Scientist: How does a small helical binder grip a surface made largely of polar and positively charged side chains, where water competes for every hydrogen bond? The site is on the Transmembrane(S)protein from Candidatus Dojkabacteria, and our sequence may be just one domain of it.

Target: MKSHLLYFEIDLPHFQTHKIPATIPIMLDIKEILKSYSLNPKNSIVVGSGILNALDLRESNDIDITVRQTTYNRLSKLPEFKIKKTSGSDILTSDTLEIGTSLAVPNHTYSFKELFENSVVIDQVRYIKLELLLDIKKQWDRDKDKKDIKIIEKYLQSN

Starting minibinder, 77 residues: QEELSEENLTEAQFDKLEDEIQAQVDELAEELKKRTGSEGPYSLEELAEAYGRKYGLDPEDFKRRYELYERIVERQR

Folding the sequences together gives this model.
Amino acid sequence: MKSHLLYFEIDLPHFQTHKIPATIPIMLDIKEILKSYSLNPKNSIVVGSGILNALDLRESNDIDITVRQTTYNRLSKLPEFKIKKTSGSDILTSDTLEIGTSLAVPNHTYSFKELFENSVVIDQVRYIKLELLLDIKKQWDRDKDKKDIKIIEKYLQSN
Amino acid sequence: QEELSEENLTEAQFDKLEDEIQAQVDELAEELKKRTGSEGPYSLEELAEAYGRKYGLDPEDFKRRYELYERIVERQR
Repeated sequence: MKSHLLYFEIDLPHFQTHKIPATIPIMLDIKEILKSYSLNPKNSIVVGSGILNALDLRESNDIDITVRQTTYNRLSKLPEFKIKKTSGSDILTSDTLEIGTSLAVPNHTYSFKELFENSVVIDQVRYIKLELLLDIKKQWDRDKDKKDIKIIEKYLQSN
Repeated sequence: QEELSEENLTEAQFDKLEDEIQAQVDELAEELKKRTGSEGPYSLEELAEAYGRKYGLDPEDFKRRYELYERIVERQR
């Protein structure tokens, strides 16, 4: 009877200062997080705004990745991942990661191969190219995407 | 030219196995997408069935190689 209550006691509401040591004010280290799951440039691609963080254009709060089928199958066996149904394919979710085998956007679903062919490696982590991220954000065109569109366009004009 | 085993794999042999498995899974996933309309993810059983269908080969040959790859990756964690 206590098992379902124990789930929510770990995620205490509101001001939970005990989850994270107060002495560690550092950003998510994408490289180290991916390495801890045996994720590398051959088997994984950061597909969200992580490249903006890698280029020091802005901070990113989440790590969205697309992985090969073999990698997805391996990770799905780990207890910290839960399966979340989406309009595209099923994704694995944890506190820090969202993991799929494709990337669904309003007008297209990008395969791992398509993403890989439009990617770059920065500091041993593979990211989709800014040009592709720009196109994806223009397809979503949410308020938060509009800010990122401007950031990316300014960077691409200067580089 | 015998079947690779975990005890005998060098780093270069593992990289080759990984590249071959990844490329083959990518081809099988594309075939499954065309046939089913689904983006995946696909199970080992679905991939092995697609392997047999696409190449006219024994699905168990694919499964054996795939499972060897998985065991090696899991050991490296």

Colleague: All the structures and binding effects here come from computation, not measurement. In the starting model, the binder's first helix lies against target Arg68, Gln69 and Thr70. The following loop reaches target Gln69, Tyr72 and Thr109, and the third helix meets target Thr70, Asn73, Arg74 and Lys77. Each trial is compared with the parent, meaning the best design so far.

Scientist: What does V25A, in the binder's first helix, do?

Colleague: It is expected to enhance affinity greatly, and it becomes the parent. Val25 rests against target Gln69 and Thr70, whereas alanine only grazes them. Binder Asp26 now packs against target Arg68 and hydrogen-bonds to the Gln69 backbone, and binder Leu47 reaches Gln69 too, although binder Gln22 loses its hydrogen bond to Thr70. The smaller side chain probably lets its neighbours settle closer.

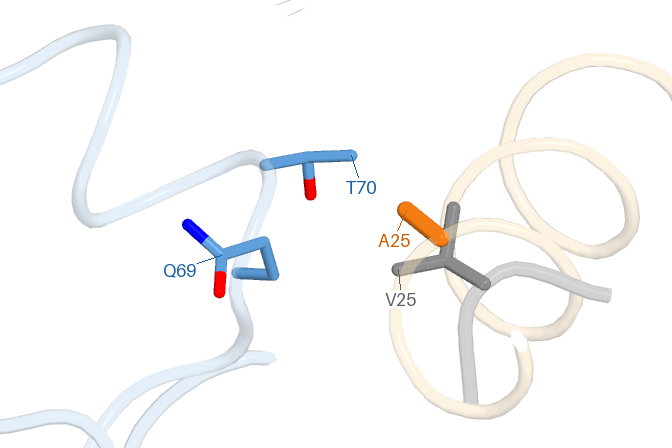
V25A beside target Gln69 and Thr70, with the old side chain gray, the new one orange and target residues blue. The close-ups each come from a single predicted structure, whose polar contacts are dashed; only those that persist from model to model count as bonds in the text.

Scientist: And L47A, in the second helix?

Colleague: That is predicted to impair binding severely. Leu47 leans on target Gln69, and with alanine there is no reliable bound arrangement. Leucine's bulk may support the interface, the binder's own fold, or both.

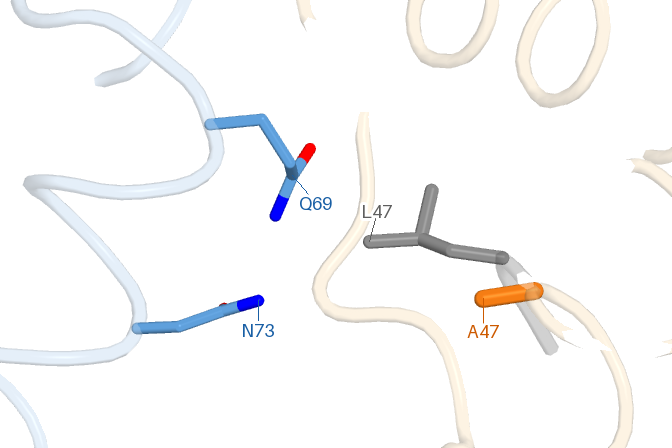
L47A laid onto the parent's pose, near target Gln69 and Asn73.

Scientist: What about an aromatic ring in the first helix, with E30F?

Colleague: The substitution is predicted to be damaging. Glu30 brushes target Ser111, while phenylalanine finds no lasting partner. Binder Ala25 gains contact with target Gln69, and binder Glu39 replaces Pro41 against target Asp90. However, Gln69 loses both its packing with binder Leu47 and its hydrogen bond to the backbone of binder Tyr42, which may outweigh those gains.

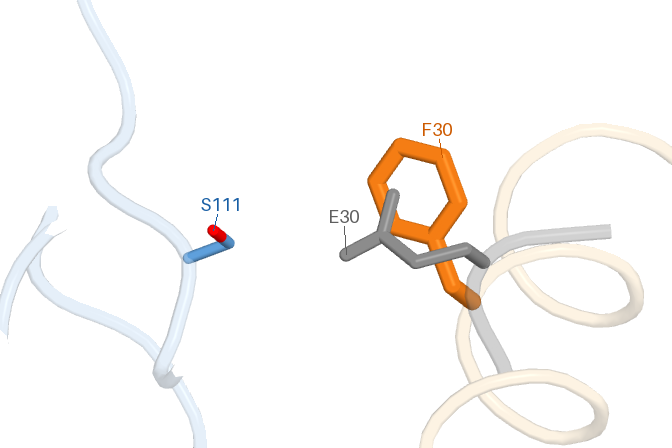
E30F with target Ser111.

Scientist: How does D26A, in the same helix, fare?

Colleague: It is expected to reduce affinity sharply. Asp26 lies against target Arg68, forms a salt bridge with it, and hydrogen-bonds to the backbone of target Gln69. A methyl group can make neither polar interaction, which may be why the variant cannot be placed on the target with confidence.

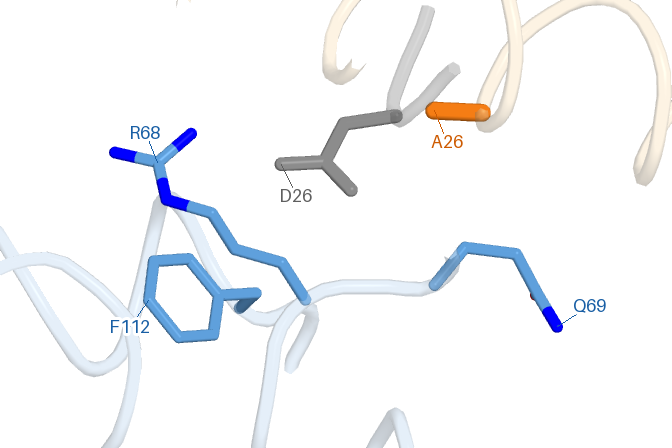
D26A with target Arg68, Gln69 and Phe112.

Scientist: K33R exchanges one positive side chain for another in that helix. Does it matter?

Colleague: It is predicted to be tolerated, without benefit, so the parent stays. Either side chain only skims target Thr109. Binder Pro41 loses contact with target Asp90, and binder Tyr42 loses its backbone hydrogen bond to target Gln69, apparently at little cost.

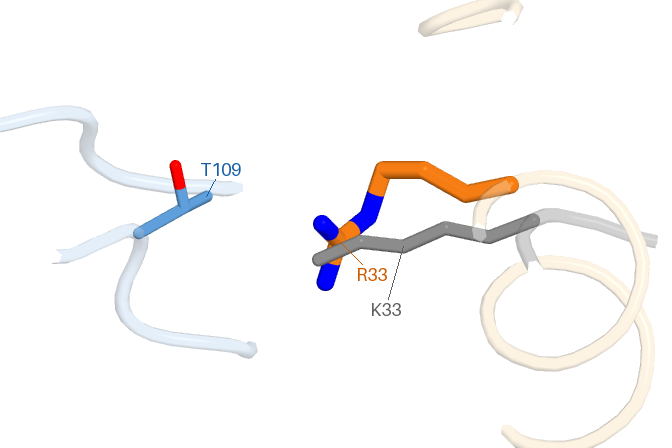
K33R with target Thr109.

Scientist: What happens with D26Y?

Colleague: Tyrosine is predicted to be very damaging, and no dependable complex emerges. Its hydroxyl can hydrogen-bond, but it has no negative charge for target Arg68, and the ring may be too large where aspartate meets the backbone of target Gln69.

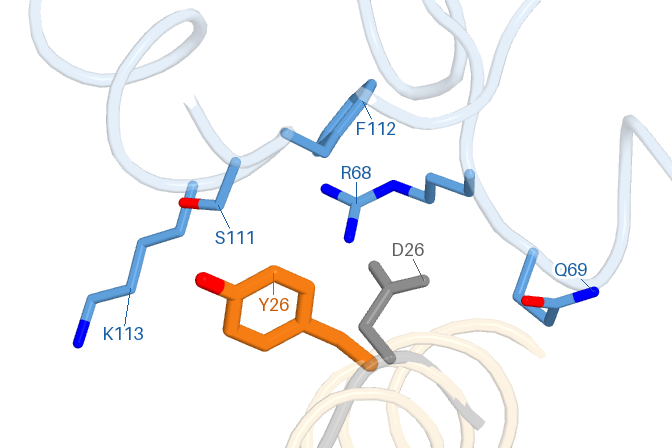
D26Y laid onto the parent's pose, near target Arg68, Gln69 and Phe112.

Scientist: And a smaller ring, with D26H?

Colleague: This too is predicted to impair binding severely, leaving the binder's placement uncertain. Histidine can accept a hydrogen bond, but it is neutral or positive and cannot replace the salt bridge to target Arg68.

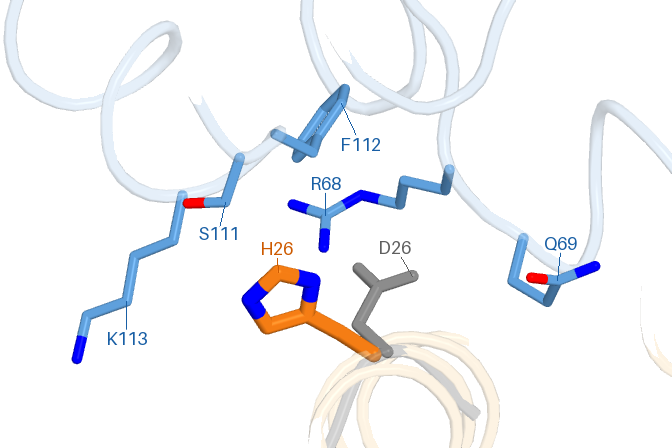
D26H laid onto the parent's pose, near target Arg68, Gln69 and Phe112.

Scientist: What does Y69F do in the binder's third helix?

Colleague: It is expected to reduce affinity. Phenylalanine actually sits more firmly against target Thr70 than tyrosine does, but binder Asp26 loses its packing against target Arg68. Removing the hydroxyl may shift how the binder sits, so a local gain needs weighing against the whole interface.

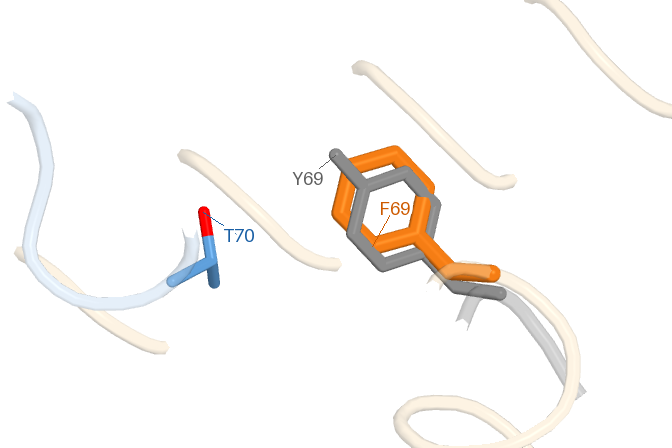
Y69F with target Thr70.

Scientist: How about an amide at binder position 26, with D26Q?

Colleague: Glutamine is predicted to be highly damaging, with no convincing bound structure. It offers hydrogen bonds, but is neutral and one carbon longer than aspartate. Engaging target Arg68 and the Gln69 backbone together probably depends on charge, short reach, or both.

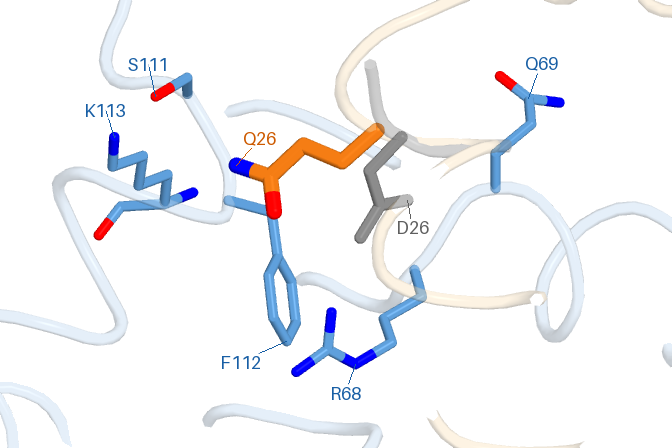
D26Q laid onto the parent's pose, near target Arg68, Gln69 and Phe112.

Scientist: What comes of L47F, in the second helix?

Colleague: It is expected to reduce affinity greatly. Where leucine fits against target Gln69, phenylalanine leaves the complex unresolved. Since alanine also fares badly, I infer that size and shape matter here beyond being hydrophobic.

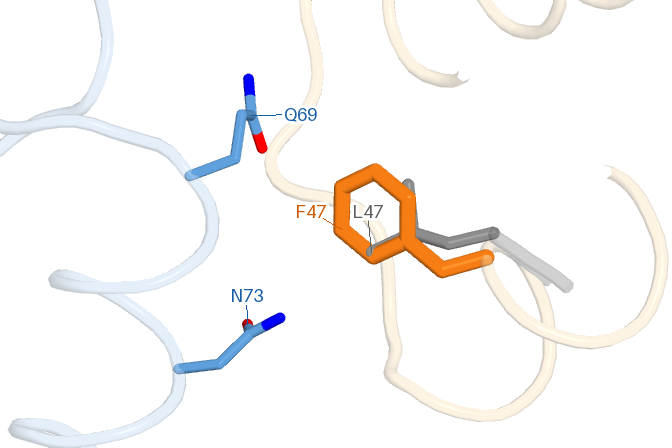
L47F with target Gln69 and Asn73.

Scientist: Y69S keeps a hydroxyl but removes the ring. What follows?

Colleague: Serine is predicted to impair binding. Tyrosine's light touch on target Thr70 disappears. Binder Asp26 also loses its packing with target Arg68 and its hydrogen bond to the Gln69 backbone, and binder Leu47 leaves Gln69. Neither a ring alone nor a short hydroxyl side chain seems to replace tyrosine.

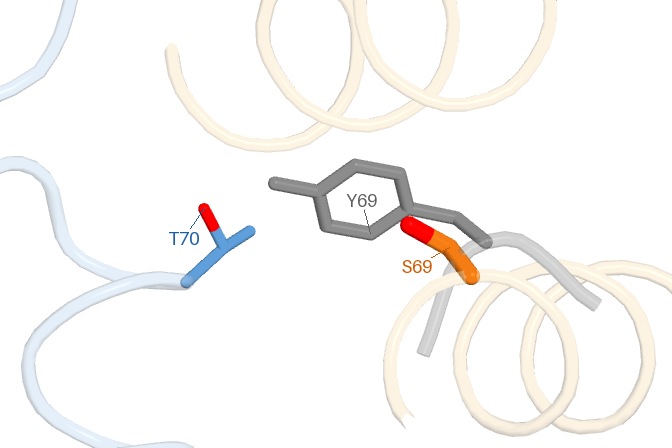
Y69S with target Thr70.

Scientist: And D26W, back in the first helix?

Colleague: Tryptophan is predicted to be severely damaging, and gives no trustworthy placement. Its bulky indole cannot mimic a carboxylate between target Arg68 and the Gln69 backbone. Small, amide and aromatic replacements all remove the negative charge, making that the simplest shared explanation.

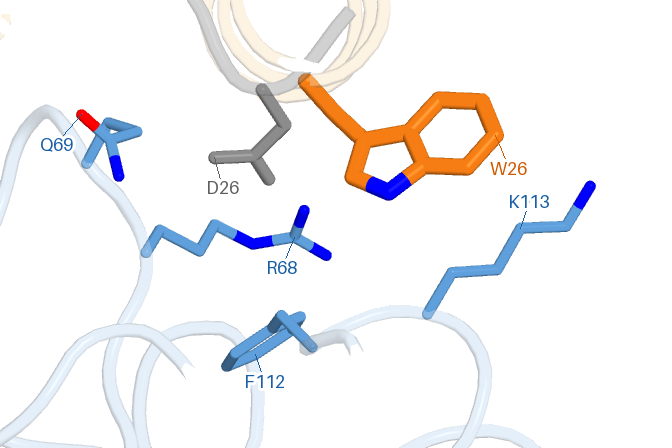
D26W with target Arg68, Gln69, Phe112 and Lys113.

Scientist: What about S5T, in the loop near the binder's amino terminus?

Colleague: It is predicted to improve binding, and joins V25A in the parent. Neither serine nor threonine holds a steady contact with the target, and the only contact change is that binder Leu47 comes away from target Gln69. The contacts do not explain this gain.

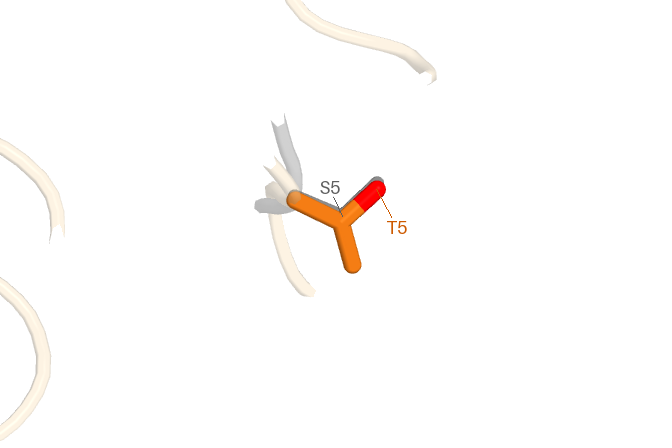
S5T, with no target residue close enough to be drawn.

Scientist: How does P41R fare, in the loop after the first helix?

Colleague: Arginine is predicted to be advantageous, and it is carried forward. Pro41 lies against target Tyr72, Ser89 and Asp90. Of these, arginine keeps Tyr72, and it adds a hydrogen bond to target Ser76. Binder Glu39 trades packing against target Gly88 for a backbone-to-backbone hydrogen bond, binder Ser38 meets Gly88, and binder Ala29 meets target Gln69, while binder Tyr42 loses its backbone bond to Gln69. Both arginine's reach and release from proline's rigid ring may contribute.

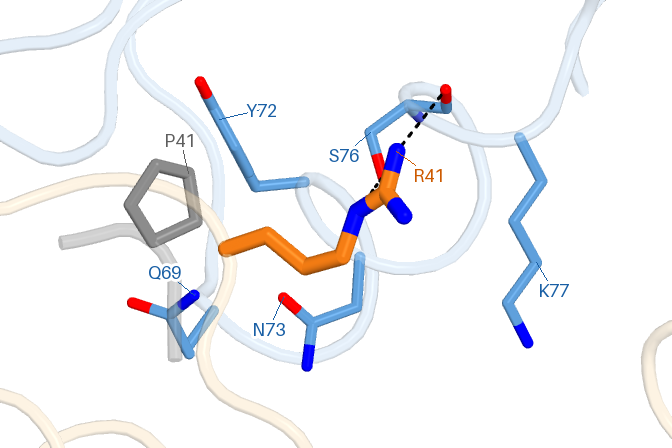
P41R, with the old binder laid onto the new pose, near target Gln69, Tyr72 and Ser76.

Scientist: What if that arginine becomes glutamine, in R41Q?

Colleague: This is expected to reduce affinity. Glutamine still rests on target Tyr72 but lacks the hydrogen bond to Ser76, and binder Tyr42 stops packing against target Gln69. That suggests arginine's long side chain and polar tip contribute something beyond removing proline.

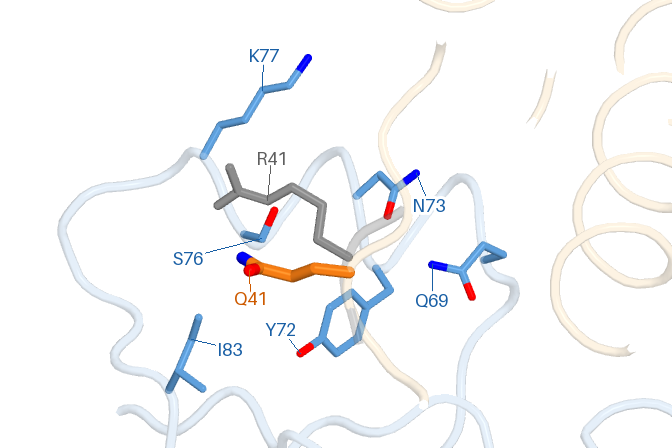
R41Q with target Gln69, Tyr72 and Ser76.

Scientist: What is the effect of Y66F, in the third helix?

Colleague: It is predicted to impair binding greatly. The ring stays against target Thr70, but the hydrogen bond to target Asn73 goes with the hydroxyl, and binder Val73 loses contact with target Arg74. That hydrogen bond plausibly helps hold the third helix in place.

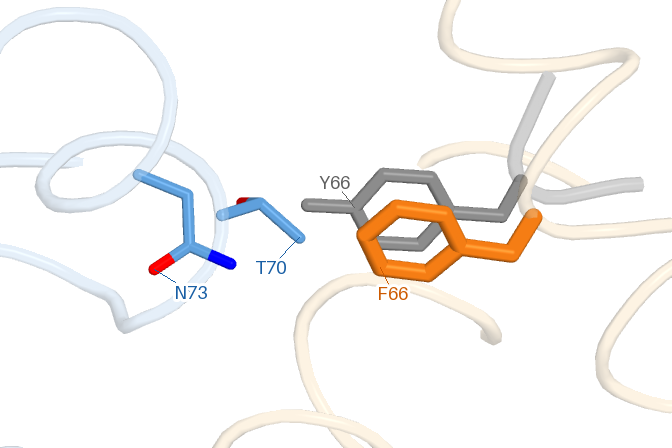
Y66F with target Thr70 and Asn73.

Scientist: And S38K, in the loop after the binder's first helix?

Colleague: Affinity is expected to stay about the same, so the parent keeps serine. Binder Ser38 sits against target Gly88 while lysine hardly reaches it, suggesting that this packing contributes little.

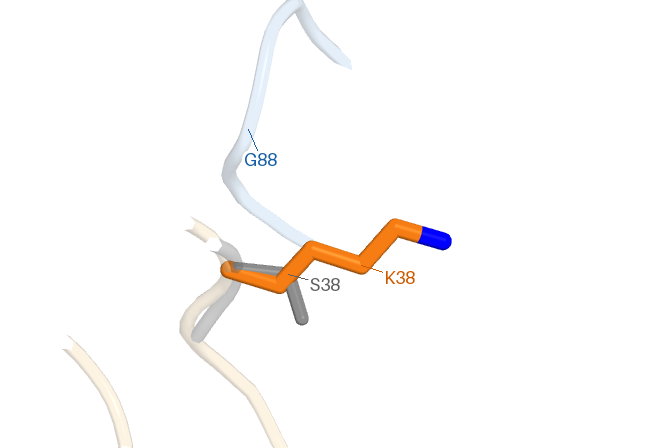
S38K with target Gly88.

Scientist: What does R77K do at the binder's carboxyl terminus?

Colleague: It is predicted to be tolerated, with no gain, and is not kept. Both side chains are positive and make only glancing contact with target Ser38, so the interface has little to distinguish them by.

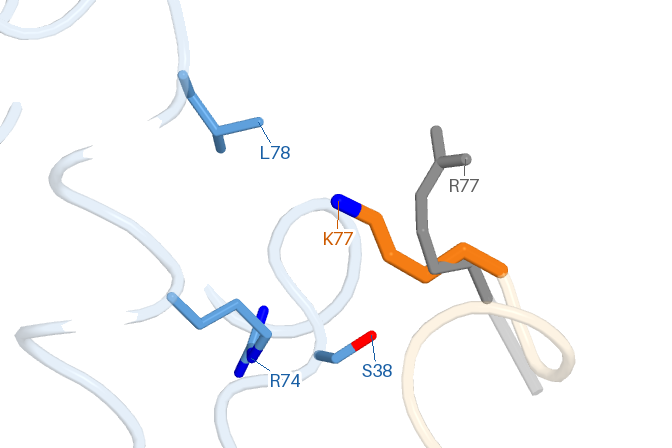
R77K with target Ser38, Arg74 and Leu78.

Scientist: How about D15E, in the first helix?

Colleague: Binding is predicted to be essentially unchanged, and the parent stands. Asp15 just brushes target Lys42, and the longer glutamate has no steady partner. The position appears peripheral.

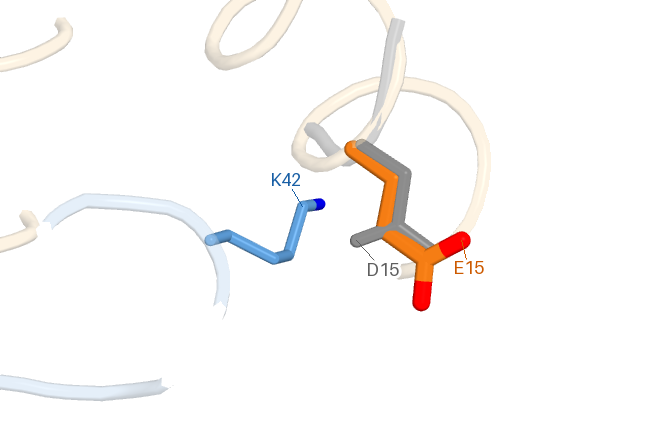
D15E with target Lys42.

Scientist: Which design comes out best overall?

Colleague: The one carrying V25A, S5T and P41R. Together they are expected to enhance affinity greatly over the start, and the interface is modelled with confidence.

Final design: QEELTEENLTEAQFDKLEDEIQAQADELAEELKKRTGSEGRYSLEELAEAYGRKYGLDPEDFKRRYELYERIVERQR

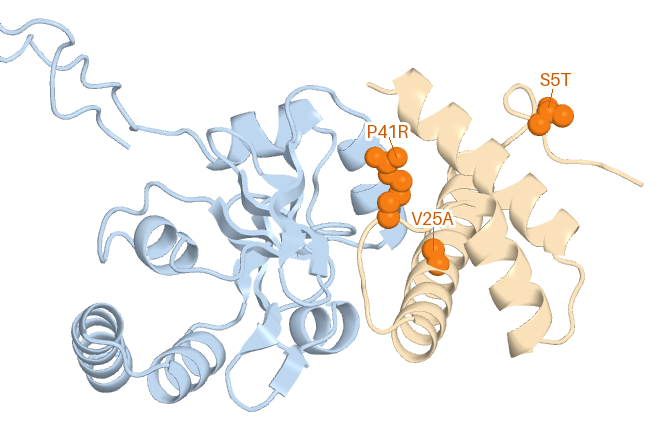
The whole final complex, with the target pale blue, the binder pale orange and the side chains that differ from the start as orange spheres.

Scientist: So what does this target want from a binder?

Colleague: The predictions favor precisely placed polar groups around target Arg68 and the helix that follows it. Binder position 26 wants aspartate, pairing with Arg68 and the Gln69 backbone. Position 66 wants tyrosine, with its ring on target Thr70 and its hydroxyl bonded to Asn73. At position 41, arginine does best of those tried, lying on target Tyr72 and reaching Ser76. Around these, the binder does better with a small alanine at 25, leucine at 47, tyrosine at 69 and, for unclear reasons, threonine at 5.

The final model also has salt bridges from binder Glu18 and Asp19 to target Lys42 and from binder Glu70 to target Lys77, plus backbone hydrogen bonds from binder Glu39 to target Gly88 and Asp90, though no trial substitutes those binder residues.

The predictions argue most strongly against replacing the binder's Asp26, removing the Tyr66 hydroxyl or resizing Leu47. They also disfavor valine at 25 and phenylalanine at 30, while the substitutions tried at binder positions 15, 33, 38 and 77 make little predicted difference.